Student: The target is a dinitrogenase iron-molybdenum cofactor biosynthesis domain-containing protein from Thermodesulfobacteriota.

Target sequence: MKIAVSSEGPGLDSMVDPRFGRAAGFVLVDTDSMAAEYLDNGASQILAQGAGIETAERLAVAGIRAVLSGYVGPKAFAALQAADIAVYQDLDGRSVREAVRCYLEGGVTAADAPNKQA

Starting minibinder: SQPGVKAEVDDIAKKTAALKKVQQKLEKRVENGDDPDVTAAKAQKAIEKLAVLAKRINKAEDAASAALQPYVKRVKLFLLSVLFRVIRVKFAN

Predicted complex (target, then binder):
Amino acid sequence: MKIAVSSEGPGLDSMVDPRFGRAAGFVLVDTDSMAAEYLDNGASQILAQGAGIETAERLAVAGIRAVLSGYVGPKAFAALQAADIAVYQDLDGRSVREAVRCYLEGGVTAADAPNKQA
Amino acid sequence: SQPGVKAEVDDIAKKTAALKKVQQKLEKRVENGDDPDVTAAKAQKAIEKLAVLAKRINKAEDAASAALQPYVKRVKLFLLSVLFRVIRVKFAN
Repeated sequence: MKIAVSSEGPGLDSMVDPRFGRAAGFVLVDTDSMAAEYLDNGASQILAQGAGIETAERLAVAGIRAVLSGYVGPKAFAALQAADIAVYQDLDGRSVREAVRCYLEGGVTAADAPNKQA
Repeated sequence: SQPGVKAEVDDIAKKTAALKKVQQKLEKRVENGDDPDVTAAKAQKAIEKLAVLAKRINKAEDAASAALQPYVKRVKLFLLSVLFRVIRVKFAN
């Protein structure tokens, strides 16, 4: 299963980026192999609007089934849900590695509502 | 190739082609302005069926089955495009 963590940089020791749609990028982790790779998100960062939906589409195309991030807006949240991508919020303030560990250990639950106001 | 492998490849190809037809029908739903929630649900269901087909290709571990991966991937991308066009329409108002 592939998960994505909004990240300030390309490695597992990078901090979680609190932004979802305008995050600098995503560390993509295969939870079966623990292989990690980086997806740049600069194209969404520069959009005047629609960054959250654009980012959600990019992750869906990449085969992502869960997103770990800080703040997710209502349009992005709805787009992720429509694509059957589980959303885990409020994970900023820790490294990508720590966020993945929390997810794998069952220490966080999937959100049922966005945590960022429109 | 063995008869069981040929049947598996034929079944995967047939089911992928059926989902391509579903994709084309869903594009017409978008053009007609049909209920976007229904269109999105149908697109996601079709995407889930393609994921099952992709797993069957990998499990078969056969060159003929693996040759279907690009076709399965292409149909998935078309369905994702439909899904996200519907999402953008929903949030245009």

Tutor: The structures and binding effects are all computed rather than measured, so they may be mistaken.

Student: The first mutant changes binder Gln44 to Tyr, Leu80 to Arg and Phe91 to Arg. On the target, Gln44 touches Ala83, Leu80 touches Ala60 and Val61, and Phe91 touches Ile53, Lys75 and Ala78. Does this affect binding at all?

Tutor: Yes, predicted binding is far weaker, with no reliable pose. Putting charges into two largely nonpolar contacts is a plausible cause.

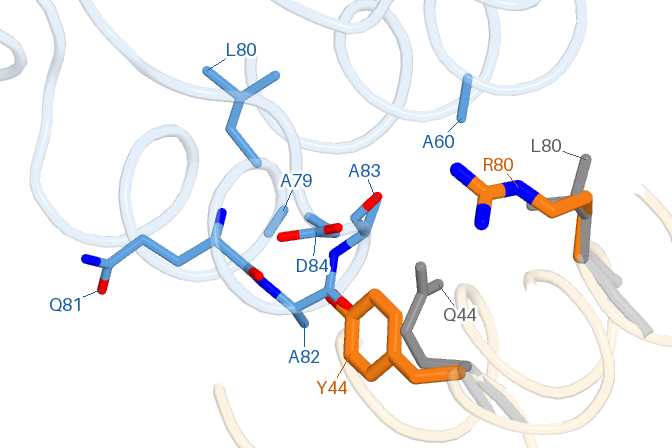
Leu80 to Arg and Gln44 to Tyr, overlaid on the parent's pose near target Ala60 and Ala83, with old side chains gray, new ones orange and target residues blue. The close-ups each come from a single predicted structure, whose polar contacts are dashed; some don't hold up in repeat predictions, and the text doesn't count them.

Student: Do Lys76 to Asn, Phe84 to Leu and Ile87 to Leu damage the interface? Lys76 has no steady contact, Phe84 covers target Ile53, Ala56, Glu57, Ala60 and Ala83, and Ile87 meets target Ile53, Ala79 and Ala82.

Tutor: Yes, binding is expected to suffer greatly, and the binder's placement becomes uncertain. Reshaping two neighboring packing residues at once may loosen the fit.

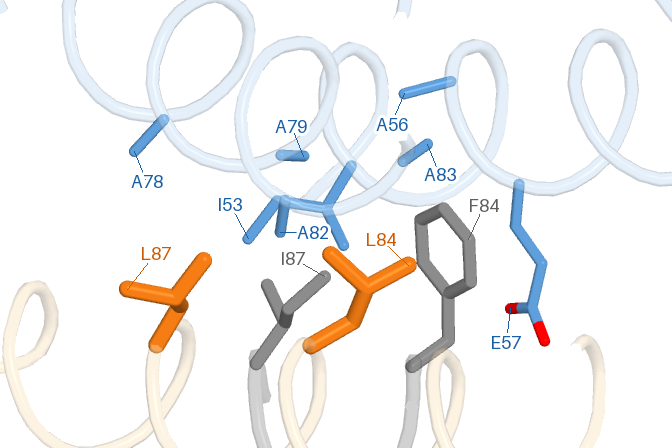
Phe84 to Leu and Ile87 to Leu beside target Ile53, Ala56 and Ala79.

Student: Tell me if Gln44 to Gly and Leu80 to Glu compromise binding. The originals rest on target Ala83 and on target Ala60 and Val61, respectively.

Tutor: Yes, modelled binding is badly compromised, and no clear pose emerges. Glycine may destabilize its helix, while glutamate probably suits the nonpolar patch poorly.

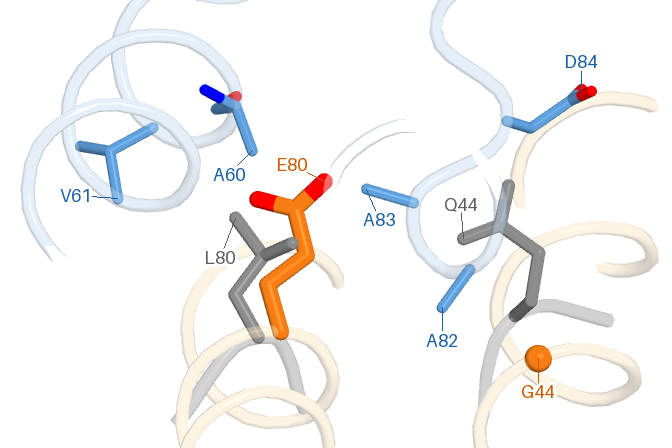
Leu80 to Glu and Gln44 to Gly near target Ala60, Val61 and Ala83.

Student: Do Asp37 to Glu, Gln44 to Glu and Ser81 to Tyr do anything? Asp37 has no steady partner, Gln44 meets target Ala83, and Ser81 grazes target Glu57.

Tutor: Yes, they sharply weaken predicted binding, leaving the pose unresolved. Binder Glu44 might repel target Asp84, though the bulky tyrosine could also contribute.

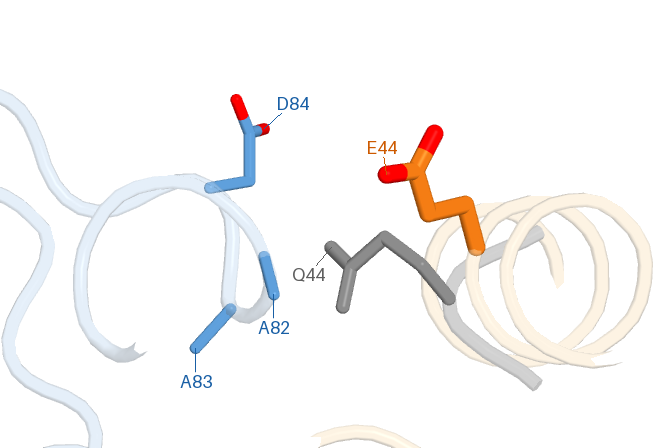
Gln44 to Glu, overlaid on the parent's pose near target Ala83 and Asp84.

Student: Would Leu80 to Ile, Phe84 to Leu and Arg88 to Asn damage the interface? Leu80 and Phe84 cover the patch around target Ala60, while Arg88 touches target Ile53 and forms salt bridges with target Glu54 and Glu57.

Tutor: No, predicted binding benefits greatly, and this becomes the parent. The binder shifts: Ile80 meets target Ala60 and Ala83, Leu84 meets target Ile53 and Glu57, and Asn88 hydrogen-bonds to target Lys75. On the binder's second helix, Ala51, Ala54 and Lys55 now reach target Ala82, Ala83 and Asp84, respectively. That new seating may explain the gain, but this mutant alone cannot say which change causes it.

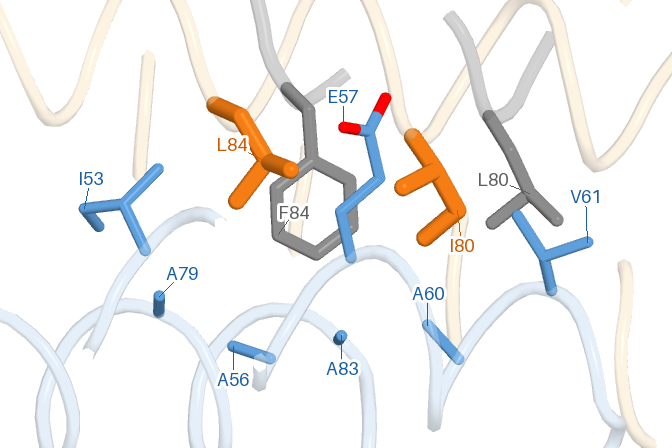
Phe84 to Leu and Leu80 to Ile beside target Ile53, Glu57, Ala60 and Ala83.

Student: Tell me if Asn58 to Ser, Ile80 to Phe and Asn88 to Trp compromise this parent. Asn58 touches target Arg65 and hydrogen-bonds to target Asp84, and the other two make the contacts you just described.

Tutor: Yes, computed binding falls steeply, with no dependable pose. Serine may be too short for the hydrogen bond, and the rings may crowd the interface.

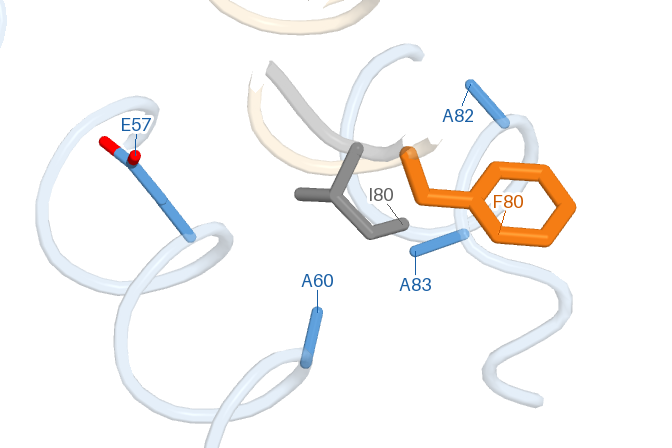
Ile80 to Phe near target Glu57, Ala60 and Ala83.

Student: Do Leu50 to Phe and Asn58 to Thr make any difference? Leu50 only brushes target Ala82, whereas Asn58 engages target Arg65 and Asp84.

Tutor: Yes, predicted binding is much weaker. Phe50 still only brushes target Ala82. Thr58 touches target Arg65 but lacks the hydrogen bond, binder Glu61 loses its salt bridge to that arginine, and binder Ala51 leaves target Ala82. Asparagine's amide may help organize this region.

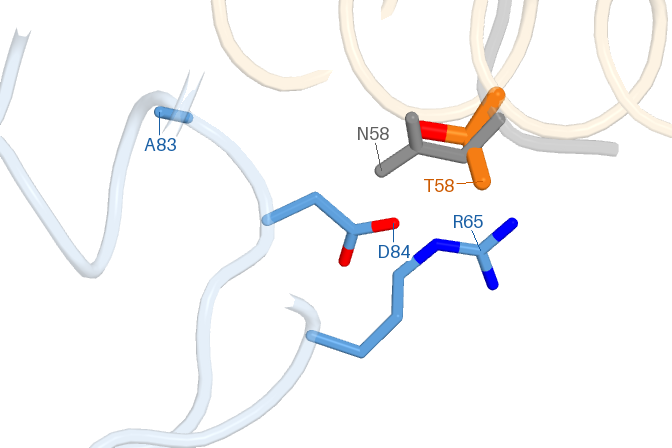
Asn58 to Thr beside target Arg65 and Asp84.

Student: Can you tell me whether Asn58 to Asp and Ile87 to Met harm the interface? Asn58 bonds to target Asp84, and Ile87 nestles against target Ile53, Lys75, Ala78 and Ala79.

Tutor: Yes, binding is expected to suffer heavily, and the docking is uncertain. Aspartate probably repels target Asp84, and flexible methionine may fit less snugly than isoleucine.

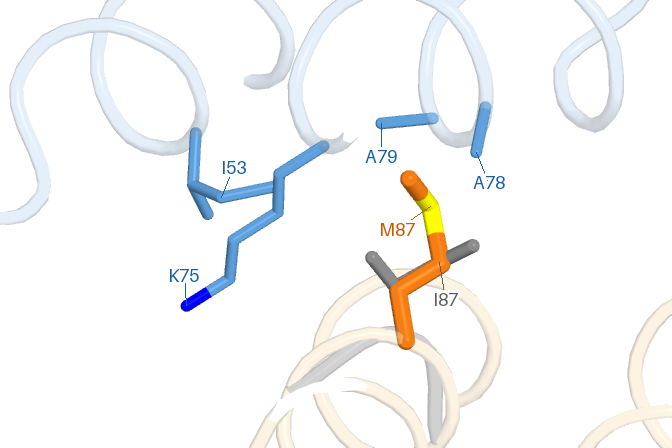
Ile87 to Met, overlaid on the parent's pose near target Ile53 and Ala79.

Student: Tell me if Asn58 to Asp, Leu77 to Arg and Ile80 to Tyr compromise binding. On the target, Asn58 contacts Arg65 and Asp84, Leu77 contacts Val61, and Ile80 contacts Ala60 and Ala83.

Tutor: Yes, severely in the prediction, which gives no trustworthy pose. Repulsion between acids, a charge against valine and crowding by tyrosine could all contribute.

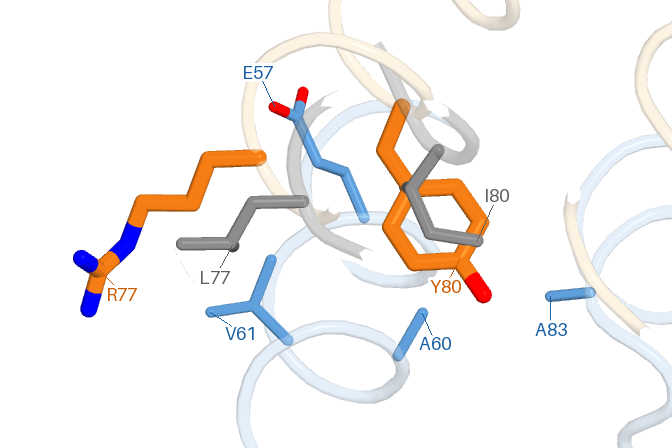
Ile80 to Tyr and Leu77 to Arg near target Ala60, Val61 and Ala83.

Student: Do Ile47 to Phe and Lys55 to Tyr alter binding at all? Ile47 grazes target Ala82, and Lys55 lies against target Asp84 in a salt bridge.

Tutor: Yes, modelled binding is far weaker. Phe47 reaches target Ala78 and Ala82, and binder Asn58 gains a hydrogen bond to target Ala83's backbone, while binder Ile87 loses target Ala78. Tyr55 still touches target Asp84 but cannot pair with its charge, a loss that may outweigh the additions.

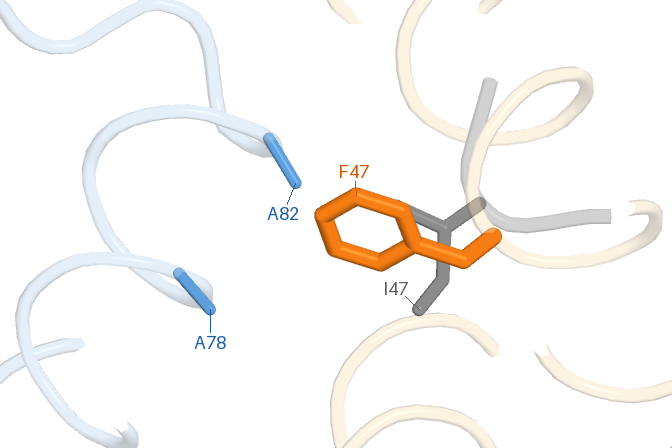
Ile47 to Phe beside target Ala78 and Ala82.

Student: Would Glu61 to Lys and Phe91 to Leu damage the interface? Glu61 pairs with target Arg65, and Phe91 lies on target Pro74, Lys75 and Ala78.

Tutor: Yes, predicted binding suffers greatly, and the pose is unclear. Lysine likely turns attraction into repulsion, and leucine offers less packing surface than the ring.

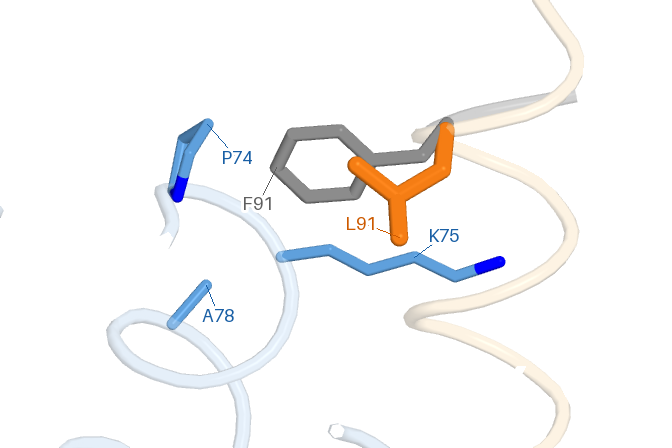
Phe91 to Leu, overlaid on the parent's pose near target Pro74, Lys75 and Ala78.

Student: Tell me if Ala51 to Glu, Ala54 to Val and Leu83 to Gly compromise binding. Ala51 touches target Ala82, Ala54 touches target Ala83, and Leu83 touches both.

Tutor: Yes, computed binding is much poorer. Glu51 keeps its partner and Val54 adds target Asp84, but Gly83 makes no steady contact. Binder Lys55 and Ile80 also lose packing against target Asp84 and Ala83, respectively. Removing leucine may leave a hollow while the larger residues push the surfaces apart.

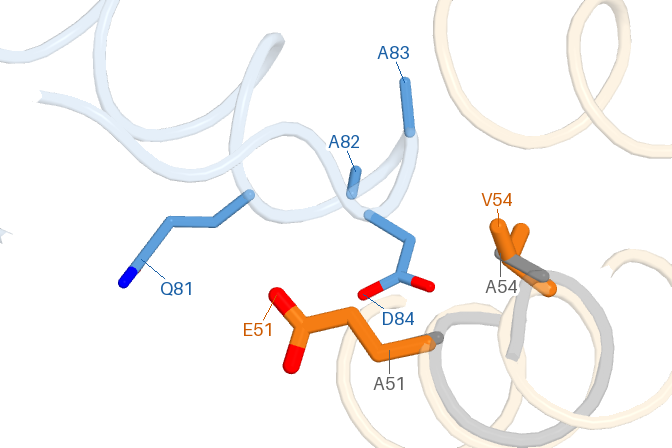
Ala54 to Val and Ala51 to Glu beside target Ala82, Ala83 and Asp84.

Student: Do Asp62 to Lys and Ile87 to Asn have any effect? Asp62 forms a salt bridge with target Arg65, and Ile87 sits among target Ile53, Lys75, Ala78 and Ala79.

Tutor: Yes, they greatly weaken predicted binding, leaving no convincing pose. Lysine probably repels the arginine, and asparagine may give up water without finding hydrogen bonds in return.

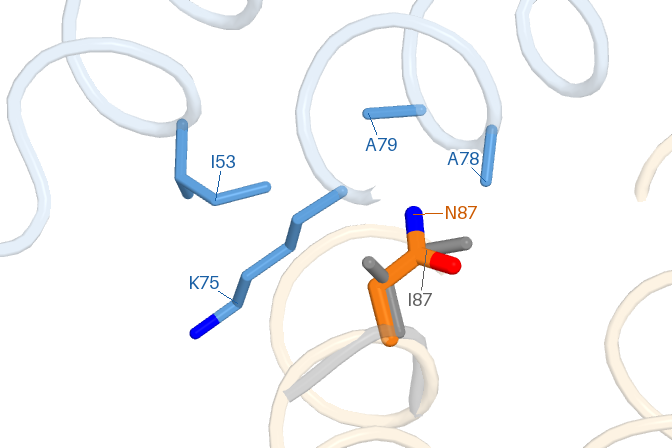
Ile87 to Asn, overlaid on the parent's pose near target Ile53 and Ala79.

Student: Could you tell me whether Ala54 to Gln, Lys55 to Arg and Leu77 to Glu hurt the interface? Their target partners are Ala83, Asp84 and Val61, respectively.

Tutor: Yes, binding is expected to suffer, though less drastically. Gln54 keeps its contact, Arg55 touches target Asp84 without a salt bridge, and Glu77 only skims target Val61, which binder Ile80 now reaches. Binder Glu61 and Asp62 both lose their bridges to target Arg65, so lost charge pairing is a likely cost.

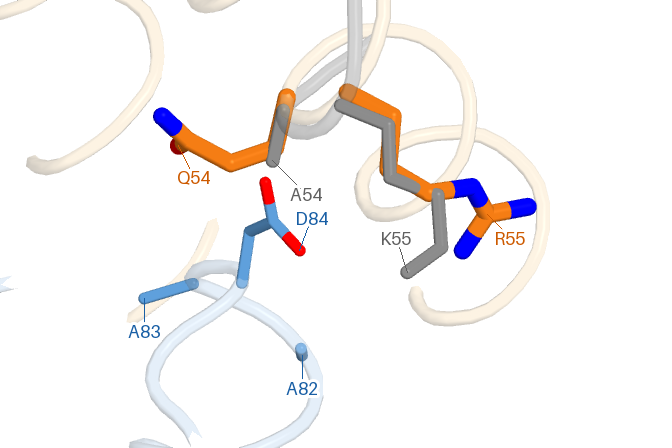
Ala54 to Gln and Lys55 to Arg near target Ala83 and Asp84.

Student: Tell me if Ile80 to Leu, Leu83 to Ser and Asn88 to Glu compromise binding. On the target, Ile80 meets Ala60 and Ala83, Leu83 covers Ala82 and Ala83, and Asn88 bonds to Lys75.

Tutor: Yes, modelled binding declines. Leu80 meets target Glu57 and Ala60, and Glu88 gains a salt bridge to target Lys75. However, Ser83 hardly reaches target Ala82, and binder Ala51 and Leu77 lose their packing. The new bridge apparently cannot repay the lost nonpolar contact.

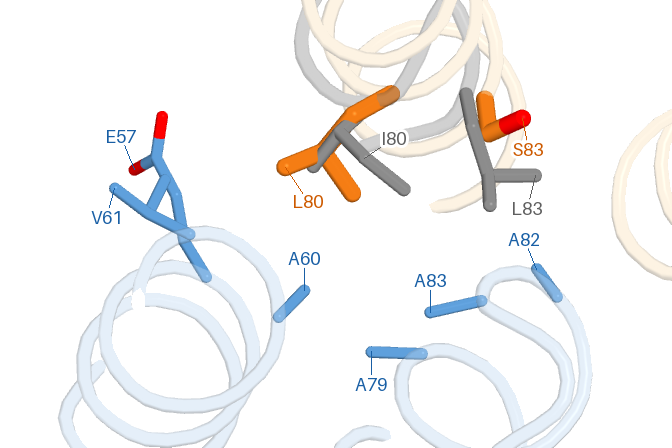
Ile80 to Leu and Leu83 to Ser beside target Ala60, Ala82 and Ala83.

Student: Do Leu77 to Phe and Ile80 to Phe do anything to binding? Leu77 rests on target Val61, and Ile80 on target Ala60 and Ala83.

Tutor: Yes, predicted binding drops sharply, with no settled pose. Both positions stay hydrophobic, which suggests a problem of size or shape.

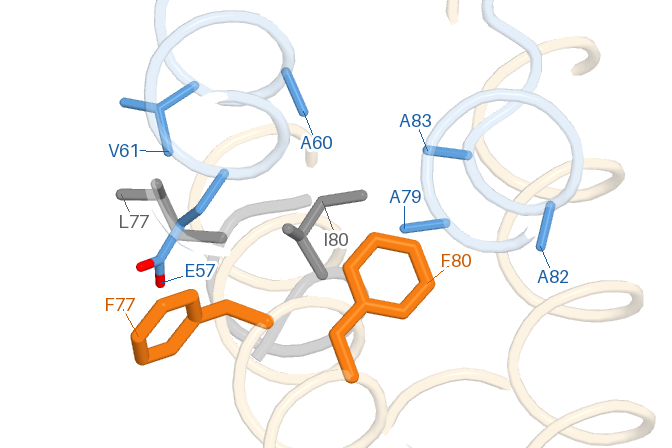
Ile80 to Phe and Leu77 to Phe, overlaid on the parent's pose near target Ala60 and Val61.

Student: Would Ala51 to Trp, Asp62 to Glu and Leu84 to Trp damage the interface? Ala51 touches target Ala82, Asp62 pairs with target Arg65, and Leu84 meets target Ile53 and Glu57.

Tutor: Yes, computed binding suffers badly, and the binder cannot be placed reliably. Glutamate preserves the charge, so tryptophan's bulk is the likelier problem.

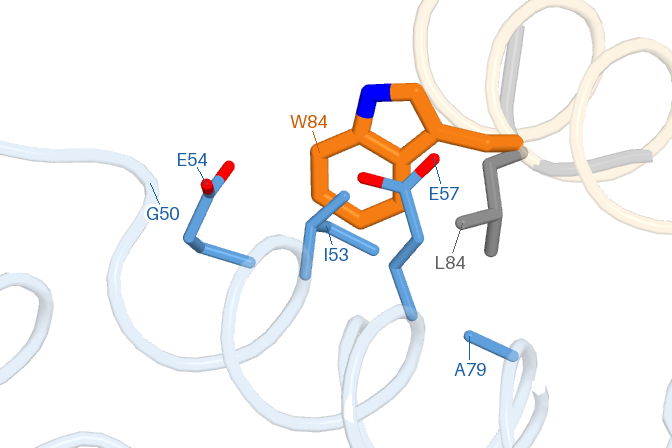
Leu84 to Trp, overlaid on the parent's pose near target Ile53 and Glu57.

Student: Tell me if Ile80 to Leu and Leu84 to Phe compromise binding. Ile80 contacts target Ala60 and Ala83, and Leu84 contacts target Ile53 and Glu57.

Tutor: They don't; they strengthen predicted binding, and both are kept. Leu80 touches only target Ala60, but Phe84 spreads across target Ile53, Ala56, Glu57, Ala60, Ala79 and Ala83, probably filling that space better than leucine. Binder Asn58 gains a hydrogen bond to target Arg65, and binder Phe91 trades target Pro74 for Ile53. Binder Ile87 and Asn88 lose their contacts with target Ala78 and Lys75, respectively.

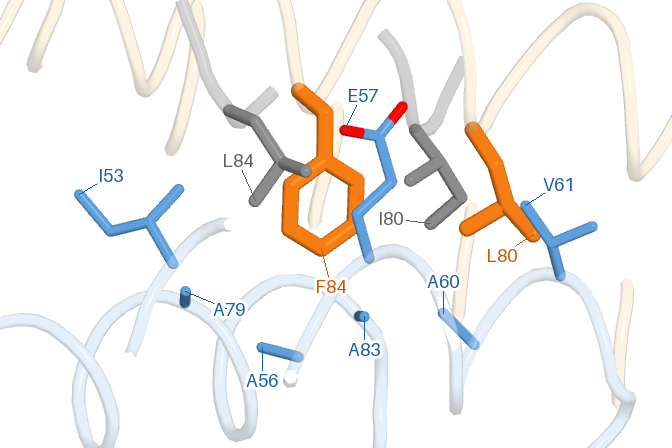
Leu84 to Phe and Ile80 to Leu among target Ile53, Ala56, Ala60 and Ala79.

Student: Which design is best overall?

Tutor: The predictions favor that last mutant: SQPGVKAEVDDIAKKTAALKKVQQKLEKRVENGDDPDVTAAKAQKAIEKLAVLAKRINKAEDAASAALQPYVKRVKLFLLSVLFRVINVKFAN

Binder positions 80 and 84 are back to their starting residues, so Arg88 to Asn alone accounts for the large predicted gain over the start. Asn88 ends up with no steady target contact. Perhaps arginine's salt bridges hold the binder in a poorer pose, and removing them lets the second helix engage.

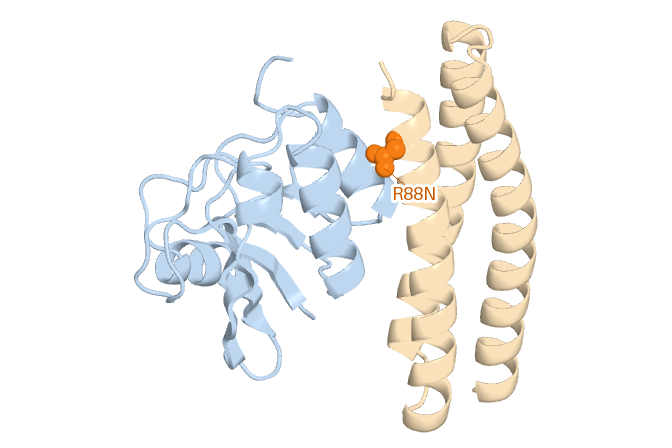
The final complex, with the target pale blue, the binder pale orange and the Arg88 to Asn change as orange spheres.

Student: So what does this target want from a binder?

Tutor: The predictions favor a fitted hydrophobic face on the binder's third helix: Leu77 on target Val61, Leu80 on target Ala60, Leu83 on target Ala82 and Ala83, and Phe84, Ile87 and Phe91 around target Ile53. On the second helix, they favor small Ala51 and Ala54, Lys55 pairing with target Asp84, Glu61 and Asp62 pairing with target Arg65, and Asn58 hydrogen-bonding to both of those target residues.

They disfavor arginine at binder position 88, despite its salt bridges. The other warnings are less certain because those changes come in groups: avoid aromatic rings at binder positions 77 and 80, tryptophan at 51 and 84, polar residues or glycine in the hydrophobic face, and positive charges at 61 and 62.